# Side-chain changes in a minibinder against an HxlR-type protein

The binder covers a mostly helical surface, hydrophobic in the middle and bordered by charged side chains, on an HTH hxlR-type domain-containing protein from Hyphomicrobiales. All structures and outcomes here are predictions rather than measurements, and real binding may differ.

Target sequence: MFDFCSSMTEEQDGRARELIERAAAKWPLRILHVLSDAGAPLRFSRLMERVEGISQKVLTQTLRTLERDGLVIRTLYPQVPPRVEYELTPLGHDLLMQVVSLWRWIVEHLDDFDARKAVKLTAARG

Starting binder, 87 residues: SDELLIPVIGFFLQNLVILMKFVDENKDNFSDEELEKYFEEESKPNKKEFKKDYKMIAGDKFSDEEIKKIADKVMQISLDIIYFLLQ

Co-folded model of the target and the binder:
Amino acid sequence: MFDFCSSMTEEQDGRARELIERAAAKWPLRILHVLSDAGAPLRFSRLMERVEGISQKVLTQTLRTLERDGLVIRTLYPQVPPRVEYELTPLGHDLLMQVVSLWRWIVEHLDDFDARKAVKLTAARG
Amino acid sequence: SDELLIPVIGFFLQNLVILMKFVDENKDNFSDEELEKYFEEESKPNKKEFKKDYKMIAGDKFSDEEIKKIADKVMQISLDIIYFLLQ
């Protein structure tokens, strides 16, 4: 694992850090989750309804960022009026699943982390 | 499915970003106390926003005090992970 990290170029490291920072922002994971739950492409208005509290401006900017990062795909259907839909890419779905899996693993081991601190505190008393 | 999970994961990732930035900027030249002091201070805006968002989703399910404990627990978990990775 650490050998993998040491083999990264400075450019790759910088790009990975920026991606993580963007994904950690307030709205990206909520949008990925809503798209995942839908299981099908959604129009912008349906995303607005499901992502409670987001403004149209913020949703627009966030979707552009997610599309640029390869996590969401925007499909335009040239009809009258034009129809635009959004859905997760395979990468977007994988990212969401990896983050959920990491959190589940952490929750499963909460007592292991706490037990180490509890044992240390008890030993300090003795 | 589990709407309360998403803000927890988001706050956790924000915490890791803060902690990793400190570690990267200071390499191996810092104490645990310096890391924890930096983390506590830098996480304040995110912690406030997390408690607000979690309360909005949870409604009556959790009290403000319980939500504060959840936020504190997530922060401690974030620290424990970083310490594990630094060993």

Binder helix 1 lies across target A24, L29, V100 and W103. Helix 2 presents acidic residues to target K26 and R30, and helix 3 meets target I106, L110 and F113. Each variant is compared with the parent sequence, the best design up to that point.

## L5V/D53W

Binder L5, in helix 1, rests against target W103, while D53, in helix 2, forms salt bridges with target K26 and R30. Computed binding goes down, and the parent sequence stays. The variant has no reliable placement on the target, so the loss of charge pairing is only a possible cause.

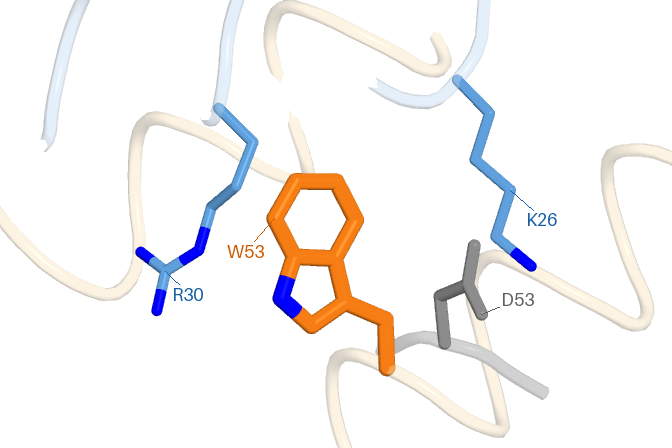
D53W near target K26 and R30, with the old side chain in gray, the new one in orange and target residues in blue. Each close-up shows one of several predicted models, with close polar atoms joined by dashes; some don't hold up in repeat predictions, and the text doesn't count them.

## L5E/I81L

Binder L5 touches target W103, and I81, in helix 3, touches target I106 and F113. This pair raises computed binding, and both changes are carried forward. E5 keeps the tryptophan contact and adds a salt bridge to target R104, whereas L81 retains only target F113. The new charge pair is a plausible source of the gain, though neither change is isolated.

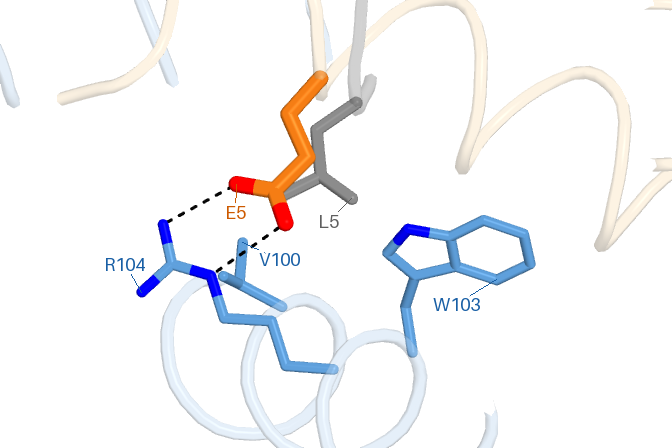
L5E with target V100, W103 and R104.

## F84W

Binder F84, in helix 3, leans on target F113. With tryptophan here, computed binding is about the same, and the change is not kept. The larger ring meets the same partner, apparently to no advantage.

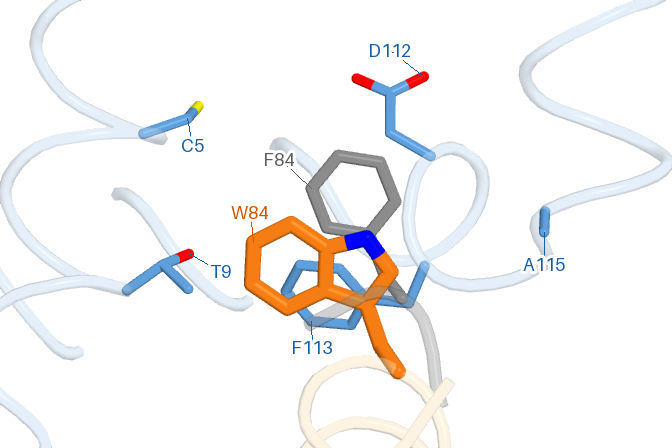
F84W with target C5, T9, D112, F113 and A115.

## E5M/F84L

Binder E5 contacts target W103 and R104, and F84 contacts target F113. Computed binding falls. M5 stays against the tryptophan but loses the arginine, while L84 still reaches target F113. The missing salt bridge may be responsible, as may the missing aromatic ring.

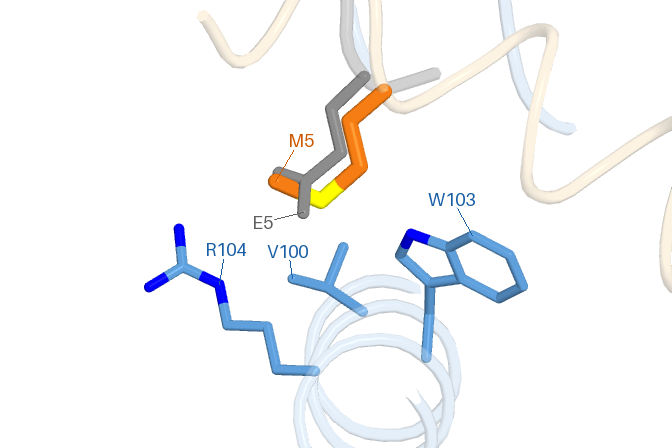
E5M with target V100, W103 and R104.

## D24Y/D53N

In the parent sequence, D24 of helix 1 grazes target R17, and D53 pairs with target K26. Replacing both sends computed binding sharply down. No dependable complex emerges, but removing acids that face basic residues probably spoils the charge match.

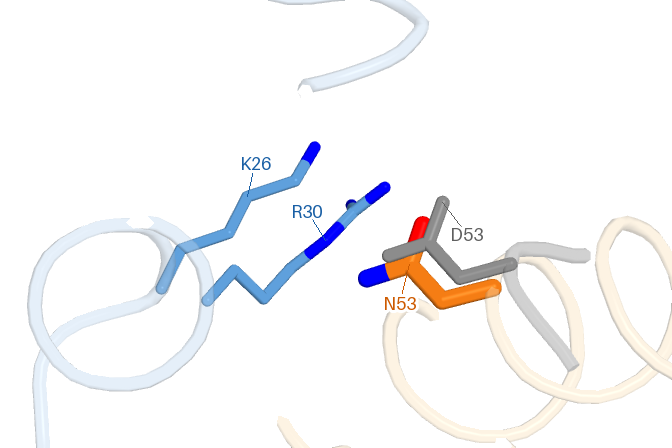
D53N with target K26 and R30.

## Q14V

Binder Q14, in helix 1, lies against target A24 and hydrogen-bonds to its backbone. Computed binding drops steeply. Valine, whose side chain cannot form that bond, only brushes the alanine. The binder shifts, separating its V74 from target W103 and its L85 from target F2, which suggests that the glutamine holds it in register.

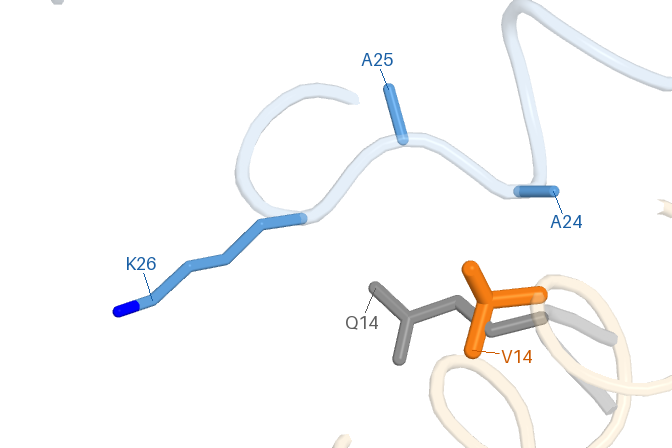
Q14V with target A24, A25 and K26.

## M56G/L85F

Binder M56, in helix 2, touches target E52, and L85, in helix 3, touches target M1 and F2. Computed binding holds roughly level, and the parent sequence stands. Neither new residue keeps a consistent contact, so these interactions seem to contribute little.

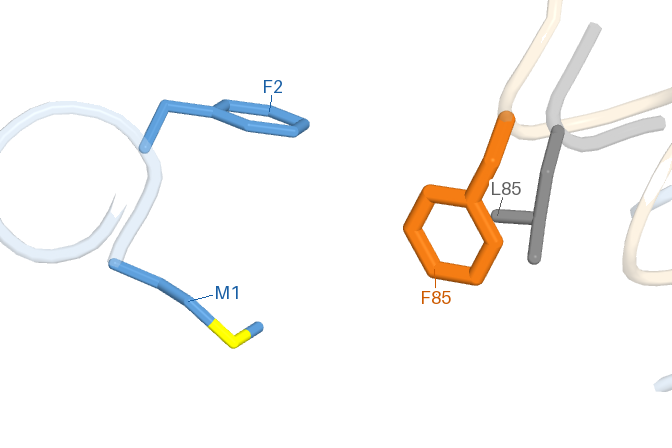
L85F with target M1 and F2.

## E49K

Binder E49, in helix 2, lies alongside target K26 in a salt bridge. Reversing its charge brings a large fall in computed binding. The binder's position becomes uncertain, most likely because an attraction has turned into repulsion between lysines.

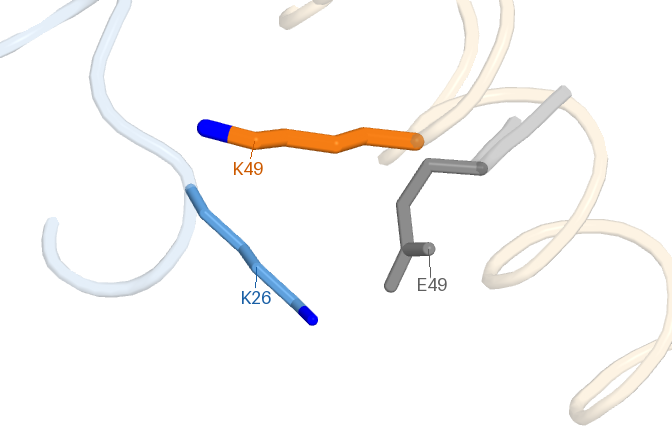
E49K with target K26.

## I57W/I77R

Binder I57, in helix 2, is just within reach of target R30, and I77, in helix 3, sits against target W103 and L110. Computed binding goes far down, with no trustworthy model of the complex. Arginine would put a charge on a hydrophobic patch and tryptophan may crowd its neighbors, but the effects cannot be separated.

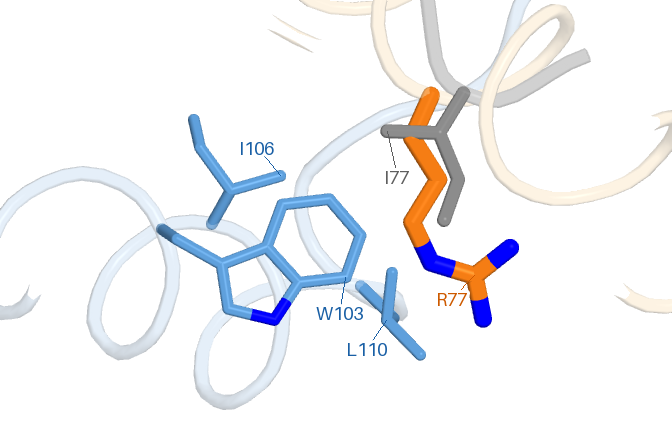
I77R with target W103, I106 and L110.

## L81F

Binder L81 contacts target F113. Computed binding goes up, and F81 joins the parent sequence. The ring reaches target I106 as well as F113, probably filling this hydrophobic space better than leucine. The gain comes even though binder L85 loses touch with target F2.

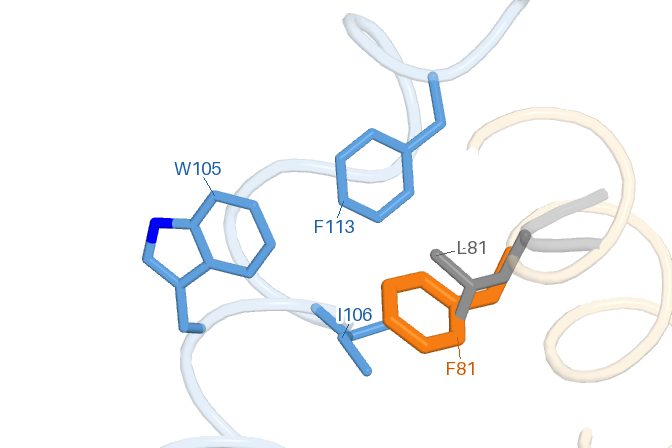
L81F with target W105, I106 and F113.

## P7M/L85A

Binder P7, in helix 1, skims target R30, and L85 now has no stable partner. Computed binding rises, and both changes are retained. M7 and A85 make only marginal contact, with target R30 and F2 respectively. Elsewhere, binder E3 gains a salt bridge to target R30 and binder I57 meets target E52, while E5 lies less closely against target R104 but keeps its salt bridge. Removing proline may let the helix settle, although the alanine could also contribute.

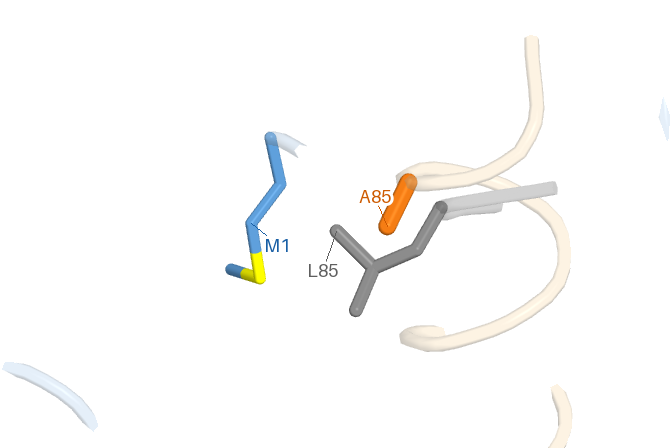
L85A with target M1.

## E5Y/Q14D

Binder E5 pairs with target R104, and Q14 bonds to the backbone of target A24. The result is a steep decline in computed binding. Y5 still touches target W103 and D14 target A24, but both polar interactions are gone. Aspartate is shorter than glutamine and lacks its amide donor, so the outcome fits the reading of Q14V.

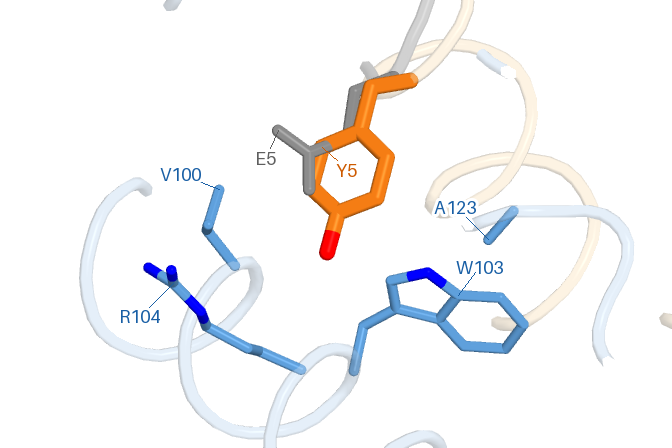
E5Y with target V100, W103, R104 and A123.

## E5M/F84Y

Binder E5 engages target W103 and R104, and F84 now lies against target W105 and F113. Computed binding moves down. M5 only grazes target V100 and W103, and Y84 keeps target F113 but not W105. As with E5M/F84L, the lost salt bridge is a likely factor, though position 84 again changes with it.

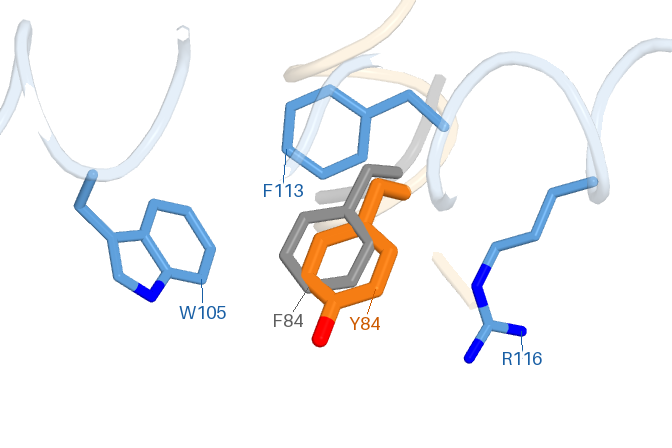
F84Y with target W105, F113 and R116.

## E36A/Y83M

Neither binder E36, in helix 2, nor Y83, in helix 3, has a lasting contact with the target. Computed binding is essentially unchanged, and the pair is not adopted. The replacements also lack partners, and new contacts from binder L13 to target L29 and V99 bring no evident benefit.

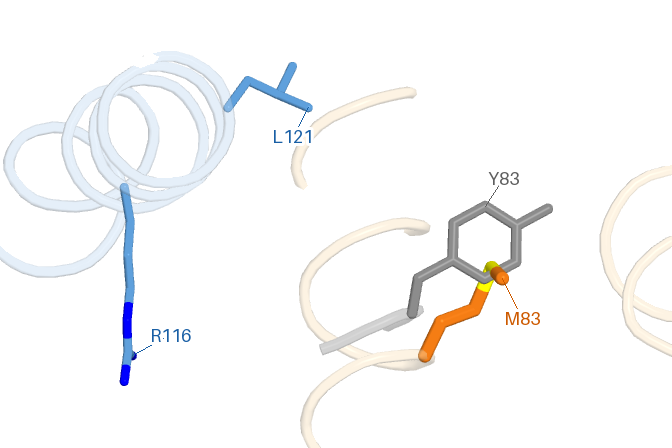
Y83M with target R116 and L121.

## V17F

Binder V17, in helix 1, rests on target E21. Phenylalanine lowers computed binding. It touches the same glutamate, so the contacts do not explain the loss, though a bulky ring may fit poorly beside a charged residue.

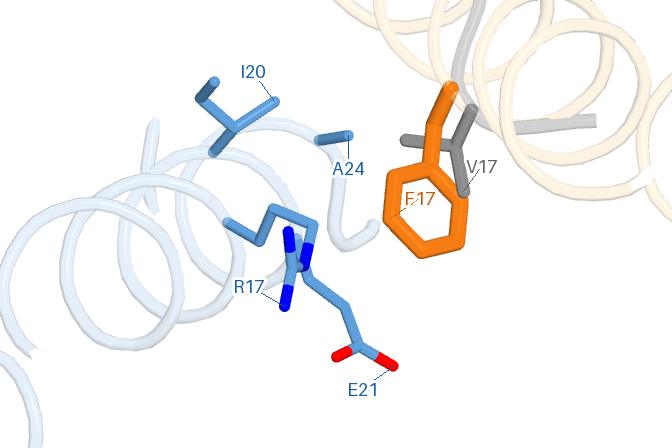
V17F with target R17, I20, E21 and A24.

## I6L/F84A

Binder I6, in helix 1, nestles among target L29, R30 and H33, and F84 meets target W105 and F113. Computed binding goes down by a wide margin. The binder shifts, leaving L6 with only target H33 and A84 with only target F113. Thinner packing at both sites is the likely cause, in unknown proportions.

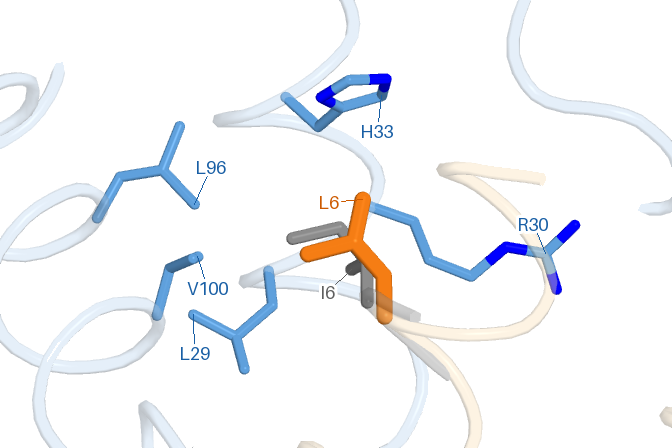
I6L with target L29, R30, H33, L96 and V100.

## L5E/P7M/I81F/L85A and the target's preferences

The best design is the P7M/L85A variant, which carries L5E/P7M/I81F/L85A relative to the start. Its computed binding is far higher than that of the starting binder, and its interface is predicted with confidence.

Final sequence: SDELEIMVIGFFLQNLVILMKFVDENKDNFSDEELEKYFEEESKPNKKEFKKDYKMIAGDKFSDEEIKKIADKVMQISLDFIYFALQ

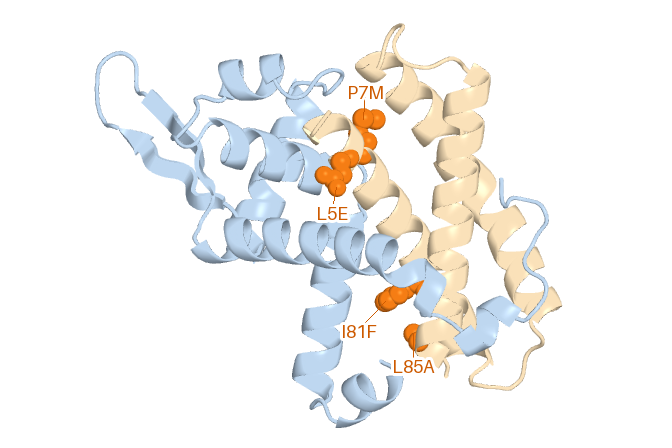
The whole final complex, with the target in pale blue, the binder in pale orange and side chains that differ from the start as orange spheres.

The predictions favor a hydrophobic center. Binder I6 covers target L29, and binder V8, I9, F12, V74 and I77 gather around target W103. Beside target F113, phenylalanine is preferred to leucine at binder position 81, while phenylalanine and tryptophan serve about equally at 84.

Around that center, they favor glutamine at 14 for the backbone of target A24, an acid at 49 for target K26, and a compact side chain at 17. Acids at 5, 24 and 53, facing target R104, R17 and K26, also appear useful, as do methionine at 7 and alanine at 85, although that evidence comes from paired changes. Binder positions 36, 56 and 83 seem tolerant.

The clearest things to avoid are a positive charge at 49 and loss of the hydrogen bond at 14, followed by a bulky ring at 17. Paired changes also caution against a charge at 77, a reshaped side chain at 6 and a small residue at 84.